Designing a minibinder against a Kaistia DUF982 protein

The target is a DUF982 domain-containing protein from Kaistia.

Target sequence: MLDNMGDEFKPVHVWITAGTTQVVGDVVRAAEILLKHWPAEFANTDLHNAARLACLEAWQDDGEISAARDSFHAAAQEAGILAPDEVRPTRGTDPRRRRAPRRG

Starting binder sequence: SRSSKAERKIRRIVRKFYKRLFKELEKYIDEEGNISEEEFRRIIREIQLEGFNEFAEMPDIDSEDVRLFLYLAQQVYDEVKKKFLRRR

The predicted pose of the binder on its target:
């Protein structure tokens, strides 16, 4: 039995609070992030509002789920809260300026 | 208590923008009772964003509050779409 799988999308990773990331993989979670901790300098920009509307439209089955994800991703990128979402076991990623654990 | 109070406020916010939405759409119905789908969508988006903004100003929103808002907004949208876009 499939629940409301139609509101899920390829995850977007964002920094919500200092040192904490969230995995945003559905429309409800995206809407929550757009509402709760959005950086004030980027609130109510065209991209922020477009993302809010895209999430609402996708929830209402009148918009594409992928459009909601892409709009959220663009708004998060503008707001500077987008975390690397390609956290595969690759050695090219360089997140060491974060609280990257060191030996010791 | 706290959850019950927030739920009542969310329902009030959604009811307010539903009434506003209905009123605004009626203004743009032509004399034959028709509204273009493009104009319908523009008005919907504008008023839904206003409702979203009002909801966003509530203190201490949690995930259950967001889900309730989305569900109620969906019901409003479905009802209004049926009323204004069920055309021949």
């Amino acid at each position: 039995m499939l629940d409301n799988m139609g509101d899920e999308f390829k995850p977007v990773h964002v920094w919500i609070t200092a040192g904490t990331t969230q995995v945003v993989g559905d429309v409800v979670r995206a809407a929550e992030i757009l509402l709760k901790h959005w950086p004030a300098e980027f609130a109510n920009t065209d991209l922020h509002n477009a993302a809010r509307l895209a999430c609402l439209e996708a929830w209402q089955d009148d918009g594409e789920i992928s459009a909601a994800r892409d709009s959220f991703h663009a708004a998060a990128q503008e707001a500077g809260i987008l975390a690397p979402d390609e956290v595969r076991p690759t050695r090219g990623t360089d997140p060491r300026r974060r609280r990257a654990p060191r030996r010791g | 208590s706290r959850s019950s109070k927030a739920e009542r406020k969310i329902r009030r916010i959604v009811r307010k923008f539903y009434k506003r939405l209905f009123k605004e759409l009626e203004k743009y119905i032509d004399e034959e009772g028709n509204i273009s789908e493009e104009e319908f969508r523009r008005i919907i988006r504008e008023i839904q964003l206003e409702g979203f903004n009002e909801f966003a100003e509530m203190p201490d929103i949690d995930s259950e509050d967001v889900r309730l808002f989305l569900y109620l907004a969906q019901q409003v949208y479905d009802e209004v779409k049926k009323k204004f876009l069920r055309r021949r």

All structures here are computed, as is every verdict on whether a mutation strengthens binding, weakens it or leaves it alone; nothing is measured.

The first mutant, Arg41→Asn + Arg45→Lys + Leu49→Tyr, is predicted to destabilize the complex severely. In the starting design, our baseline, these residues lie on the binder's second helix. Arg41 forms a salt bridge with the target's Asp62, Arg45 forms one with Glu57 while resting on Leu53, and Leu49 lies against the target's Asn49 and Leu53. The mutant has no reliable docked arrangement, and the blame cannot be divided among simultaneous mutations.

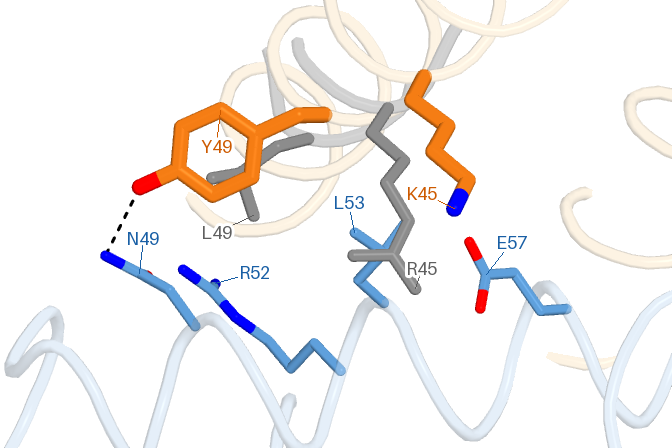
Leu49→Tyr and Arg45→Lys near the target's Asn49, Arg52, Leu53 and Glu57, with old side chains gray, new ones orange and target residues blue. Dashes in these pictures mark polar contacts in a single prediction; the text follows the consensus of the predictions, so the two can differ.

Phe52→Asp + Arg67→Val + Tyr71→Met is predicted to leave stability about where it was. The binder's Phe52 covers the target's Leu35, Arg52 and Leu56, whereas aspartate forms a salt bridge with Arg52. On the third helix, Val67 keeps the contact with the target's Val28 and adds Trp59, and Met71, like the tyrosine, only grazes the target. The binder also docks differently, so this says little about aspartate in the original arrangement. The baseline stays.

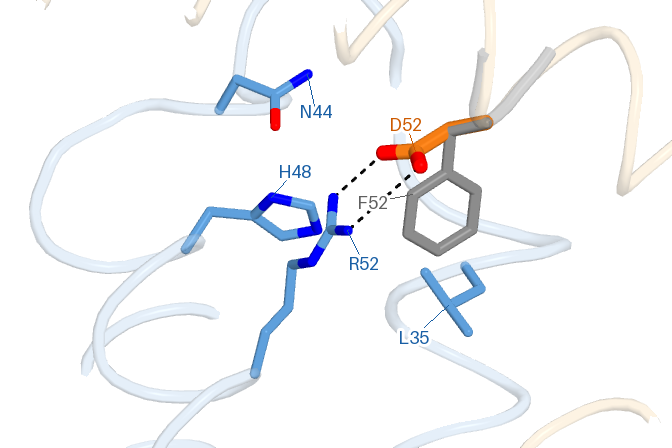
Phe52→Asp near the target's Leu35, Asn44, His48 and Arg52, with the old binder laid onto the new pose.

With Ile61→Met, predicted stability hardly changes. This residue, in the loop between the binder's second and third helices, makes a backbone hydrogen bond with the target's Lys36. Methionine keeps the bond and also leans on the lysine, to no evident benefit, so isoleucine is retained.

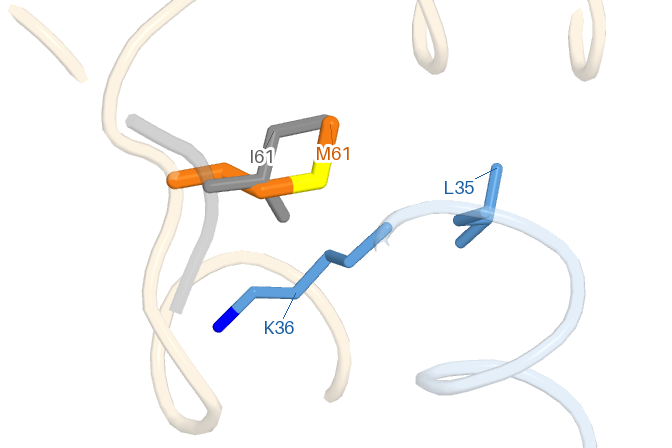
Ile61→Met beside the target's Leu35 and Lys36.

Ala56→Leu is predicted to destabilize the complex greatly. The alanine, on the binder's second helix, just brushes the target's Leu35 and Arg52, and with leucine no convincing bound structure emerges. A lightly touching residue does not always mark room to fill: there is probably space here for a methyl group and little more.

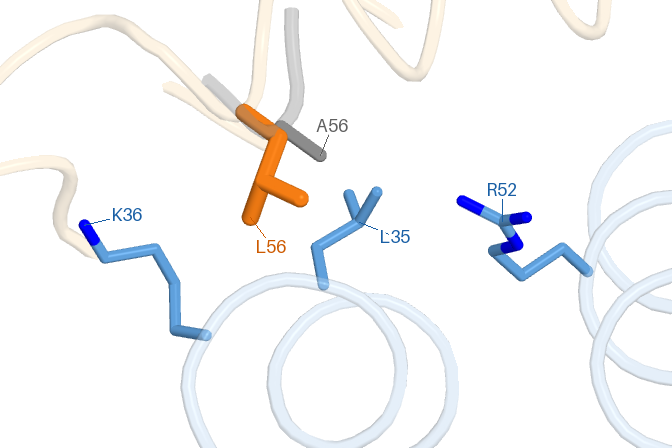
Ala56→Leu near the target's Leu35, Lys36 and Arg52.

Leu49→Tyr, now on its own, is predicted to destabilize the complex. The binder's leucine fits against the target's Asn49 and Leu53, but the tyrosine mutant cannot be placed with confidence. The long, rigid ring may be too bulky for this spot. It could account for part of the first mutant's loss, though the other mutations there remain untested individually.

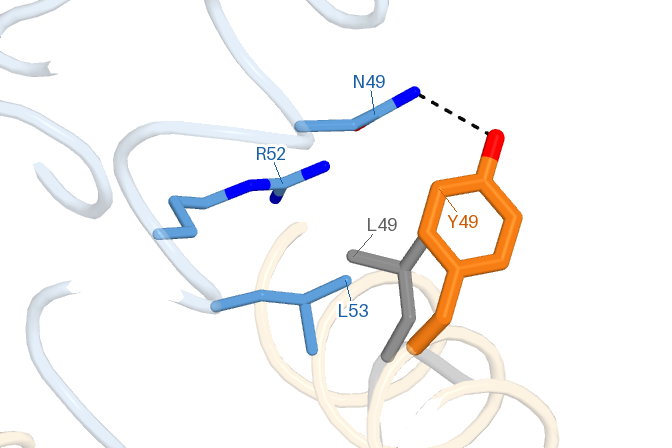
Leu49→Tyr near the target's Asn49, Arg52 and Leu53.

Ser63→Arg is predicted to stabilize the complex greatly. Near the start of the binder's third helix, serine hydrogen-bonds to the target's Glu32. Arginine reaches farther, forming a salt bridge with Asp26 and laying its stem on Val28. The binder's Leu49 also gains contact with the target's Arg52, and its Leu70 with the target's Leu56. A long cation seems well suited to a patch with acidic groups beside a nonpolar one. This mutant becomes the baseline.

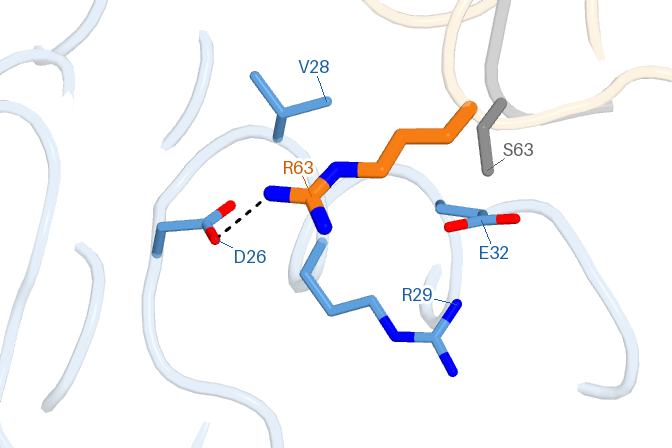
Ser63→Arg among the target's Asp26, Val28, Arg29 and Glu32.

A large predicted destabilization follows from Val66→Leu. Valine, on the binder's third helix, nestles among the target's Val28, Ala31, Glu32 and Leu35. Leucine loses Leu35, while farther along the helix Leu70 comes away from the target's Val28 and Gln74 stops resting on Trp59. One extra carbon apparently props the helix out of position.

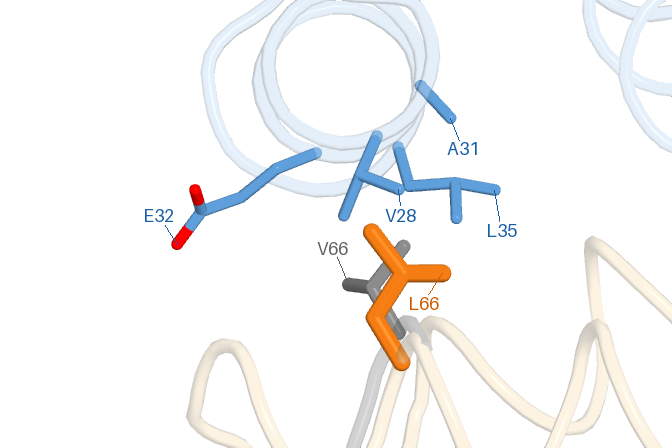
Val66→Leu among the target's Val28, Ala31, Glu32 and Leu35.

Tyr77→Ser is predicted to be roughly neutral. Late in the binder's third helix, tyrosine lies on the target's Gln60 and Asp62 and hydrogen-bonds to the latter. Serine offers only a hydrogen bond to Gln60. The binder also loses the bond from Ile61 to the target's Lys36 and the contact of Val66 with Ala31. The contacts do not explain why this costs so little. Tyrosine stays.

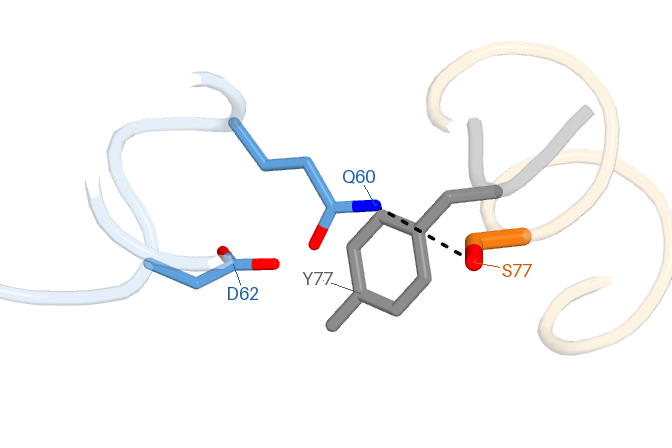
Tyr77→Ser beside the target's Gln60 and Asp62.

Gln74→Met is predicted to stabilize the complex. The binder's glutamine, on the third helix, sits against the target's Trp59 and Gln60 and hydrogen-bonds to Trp59. Methionine gives up the bond but touches the same residues. A flexible nonpolar chain plausibly suits the tryptophan better, and it costs less to take out of water than an amide. Met74 joins Arg63 in the baseline.

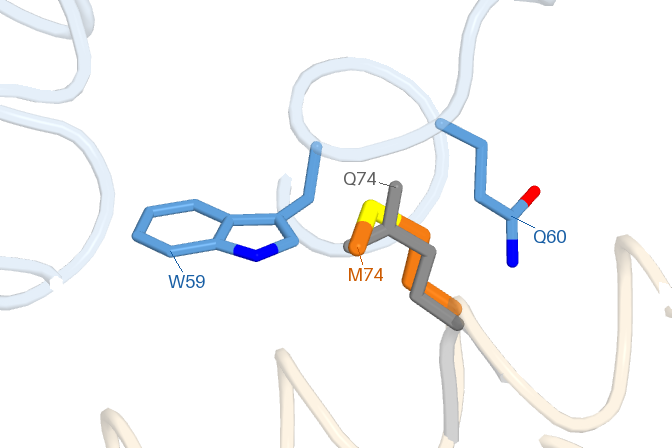
Gln74→Met against the target's Trp59 and Gln60.

For Phe52→His, the prediction is a strongly destabilized complex. The binder's histidine touches the target's Leu35, Arg52 and Leu56 just as phenylalanine does, although Leu70 loses its contact with that Leu56. The likely problem is a polar ring buried between leucines without gaining a hydrogen bond. The earlier aspartate escaped such a penalty, but it had a salt bridge, companion mutations and a different docking.

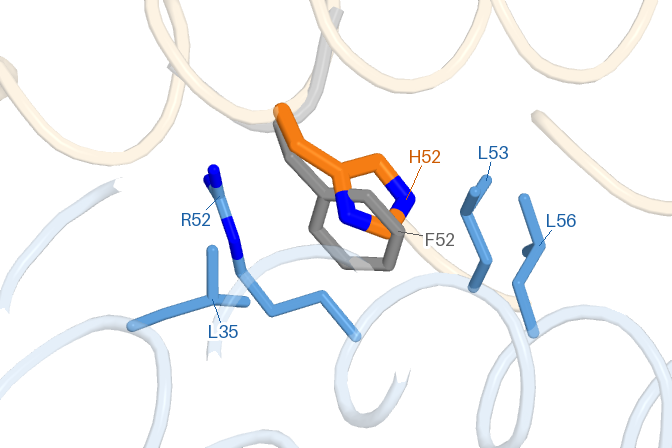
Phe52→His near the target's Leu35, Arg52, Leu53 and Leu56.

Tyr71→Phe neither stabilizes nor destabilizes the predicted complex appreciably. In the current baseline this third-helix tyrosine touches the target's Leu2. Phenylalanine does so too and adds Trp59. The hydroxyl seems dispensable and the added contact of little value, so the mutation is not kept.

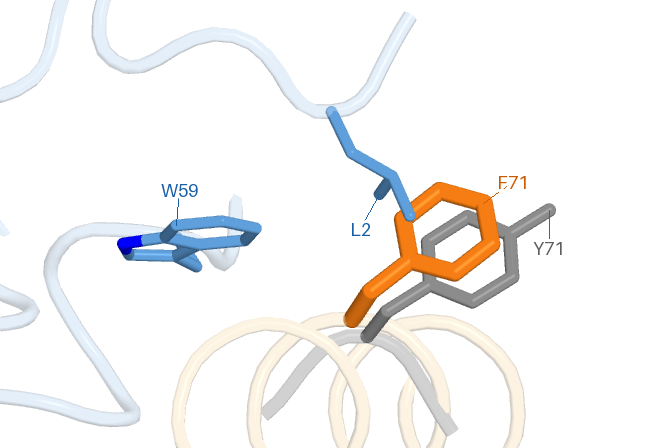
Tyr71→Phe near the target's Leu2 and Trp59.

Phe55→Tyr is predicted to destabilize the complex. Either ring, projecting from the binder's second helix, lies against the target's Leu35, but with tyrosine the binder's Leu70 loses the target's Leu56. The hydroxyl finds no partner on the target and may disturb the nonpolar packing nearby. A group that matters little at position 71 thus seems to matter here.

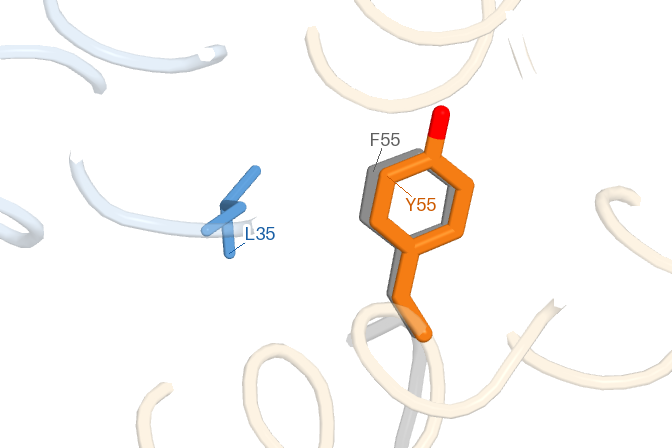
Phe55→Tyr beside the target's Leu35.

Glu64→Met has essentially no predicted effect on stability. Neither side chain at this position on the binder's third helix makes lasting contact with the target, which probably explains why removing a charge goes unnoticed. Glutamate remains.

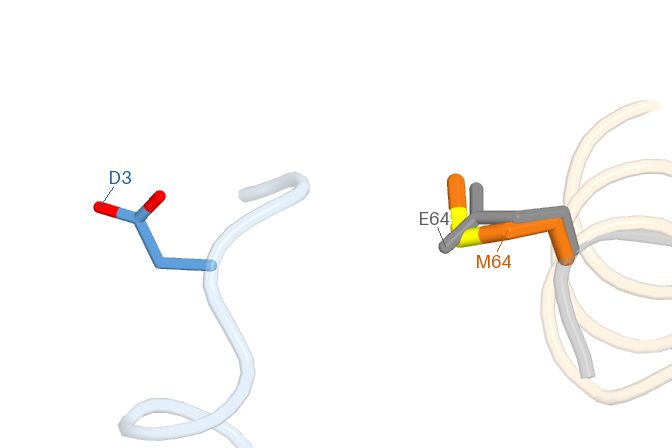
Glu64→Met with the target's Asp3.

Asn53→Thr + Ala56→Ile + Arg67→Leu is predicted to destabilize the complex sharply. In the baseline, the binder's Asn53 hydrogen-bonds to the target's Arg52, Ala56 skims Leu35 and Arg67 rests on Val28. The mutant settles into no dependable binding mode. Isoleucine is a reasonable suspect, given the result with leucine at position 56, but this combination cannot single it out.

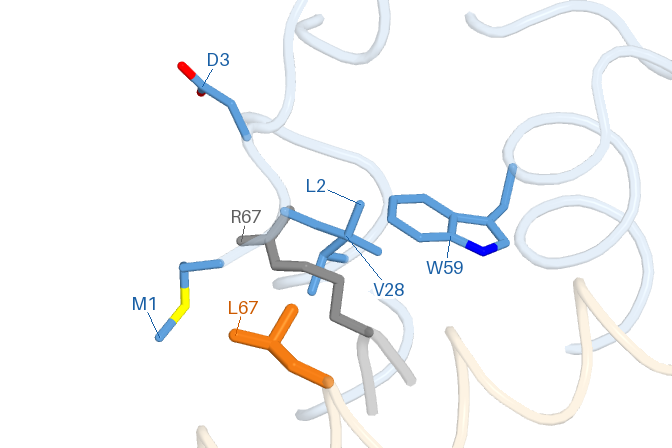
Arg67→Leu near the target's Met1, Leu2, Asp3, Val28 and Trp59.

Phe52→Leu + Asn53→Asp + Leu70→Phe is predicted to stabilize the complex. The binder's Leu52 keeps the target's Leu35 and Arg52 but lets go of Leu56. Asp53 turns a hydrogen bond with Arg52 into a salt bridge. Phe70 retains the target's Leu56 and Trp59 and exchanges Val28 for Ala31 and Cys55. Nearby, the binder's Ala56 settles onto the target's Leu35, while Val66 leaves Ala31. Shrinking one nonpolar residue while enlarging another may improve their joint fit, and the charge pair may help, but no mutation can be credited separately. All three enter the baseline.

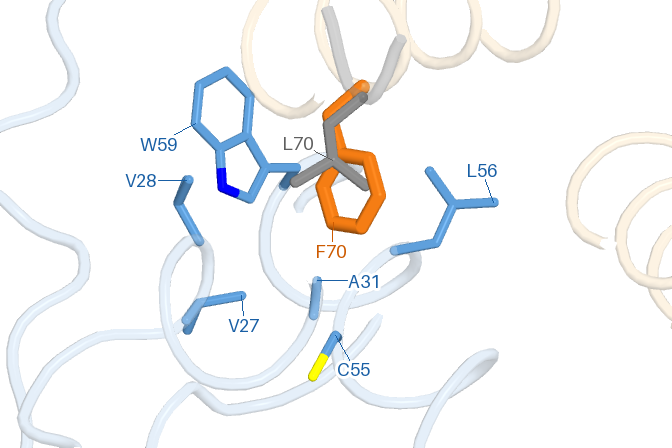
Leu70→Phe among the target's Val27, Val28, Ala31, Cys55, Leu56 and Trp59.

Predicted stability is about the same after Gly51→Ala. Alanine generally favors a helix more than glycine does, but neither residue at this point on the binder's second helix engages the target steadily. The baseline keeps glycine.

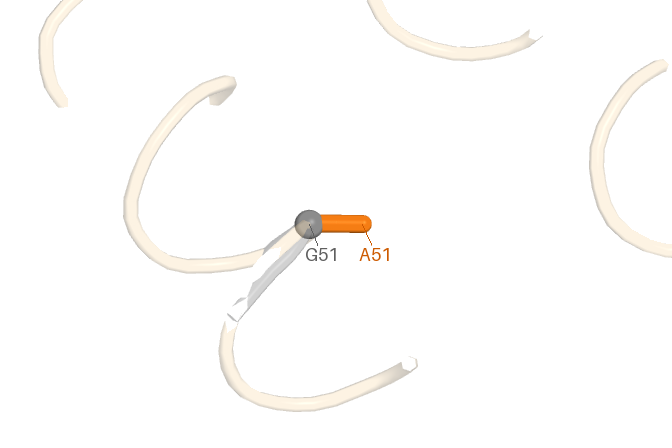
Gly51→Ala, with no target residue close enough to be drawn.

Arg63→Lys is predicted to preserve the stability of the complex. In the present baseline, the binder's arginine lies on the target's Val28 and pairs with Glu32, close to the like charge of Arg29. Lysine pairs with Asp26, touches Val28 and Arg29, and makes a backbone hydrogen bond with Glu32. The binder's Ala56 gains a backbone bond with the target's Lys36. Apparently either long cation serves, with either acid as its partner. Arginine is kept.

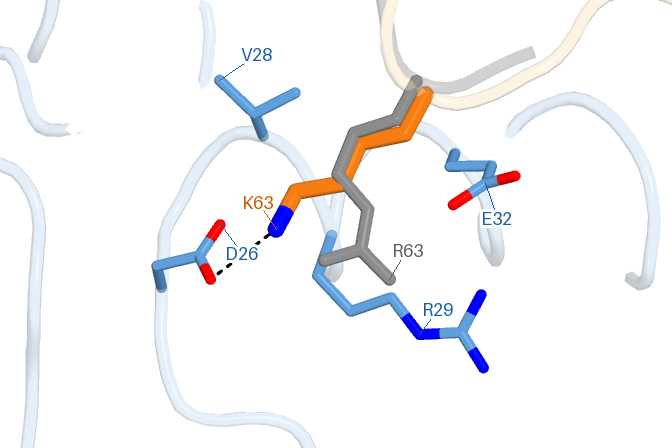
Arg63→Lys among the target's Asp26, Val28, Arg29 and Glu32.

The complex is predicted to be destabilized by Asp53→Tyr. The binder gives up its salt bridge with the target's Arg52, and the tyrosine instead lies against Asn44 and Asn49, hydrogen-bonding to the latter. The binder's Arg41 regains a salt bridge with the target's Asp62, while Arg45 slips off the target's Leu53. The new contacts seem a poor exchange for a short side chain that engages Arg52.

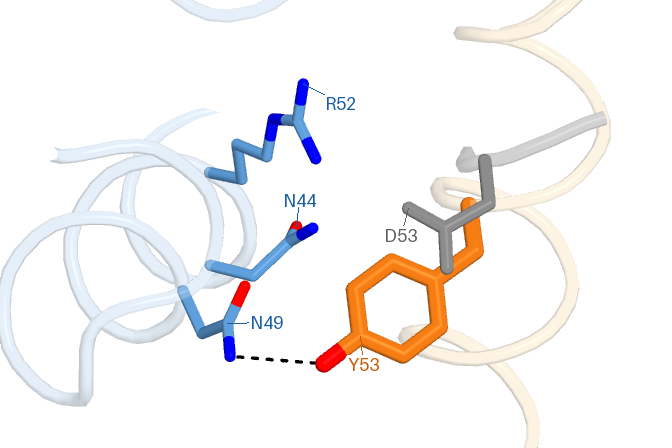
Asp53→Tyr near the target's Asn44, Asn49 and Arg52.

Leu52→Val is predicted to destabilize the complex markedly. The binder's leucine spans the target's Leu35 and Arg52, but valine reaches only Arg52. The binder's Arg63 also shifts from the target's Val28 toward Glu32. Valine is nonpolar but probably too short to cover Leu35, and its branching next to the backbone is less favorable in a helix.

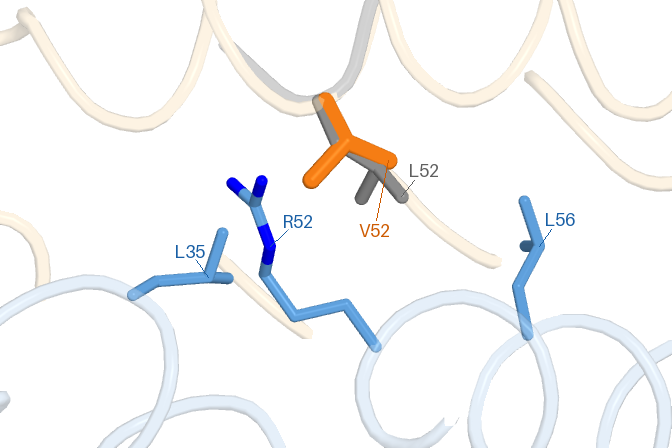
Leu52→Val near the target's Leu35, Arg52 and Leu56.

The best design overall therefore carries Phe52→Leu + Asn53→Asp + Ser63→Arg + Leu70→Phe + Gln74→Met. Its interface is modelled with confidence, and it is predicted to form a far more stable complex than the starting design.

Final binder sequence: SRSSKAERKIRRIVRKFYKRLFKELEKYIDEEGNISEEEFRRIIREIQLEGLDEFAEMPDIDREDVRLFFYLAMQVYDEVKKKFLRRR

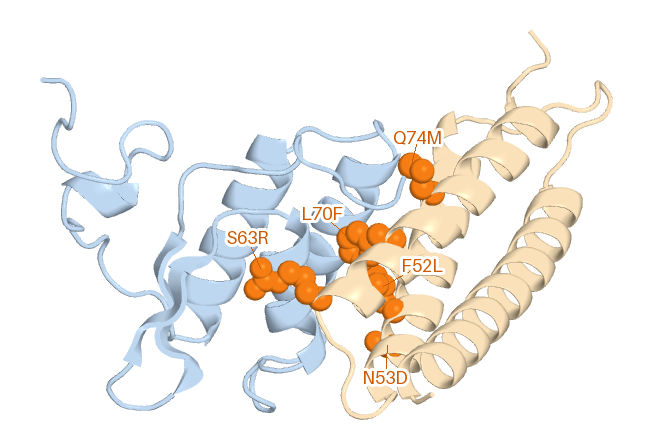
The whole final complex, with the target pale blue, the binder pale orange and the side chains that differ from the start as orange spheres.

For this target, the predictions favor two helices that cover the nonpolar surface formed by its Val28, Ala31, Leu35, Cys55, Leu56 and Trp59 with carefully sized side chains. On the binder, that means leucine at 49, leucine or phenylalanine at 52, phenylalanine at 55, alanine at 56, valine at 66 and methionine at 74. Phenylalanine at 70 fits too, though it was tested only together with Leu52 and Asp53.

Around that core, the predictions favor complementary charges: arginine or lysine at binder position 63 for the target's Asp26 or Glu32, and aspartate at 53 for the target's Arg52. The binder's Arg45 pairs with the target's Glu57 and its Gln48 hydrogen-bonds to Gln60, though neither was varied alone. Binder positions 51, 61, 64, 71 and 77 tolerate the substitutions tried. The changes to avoid are added bulk at 49, 56 or 66, histidine or valine at 52, and tyrosine at 53 or 55.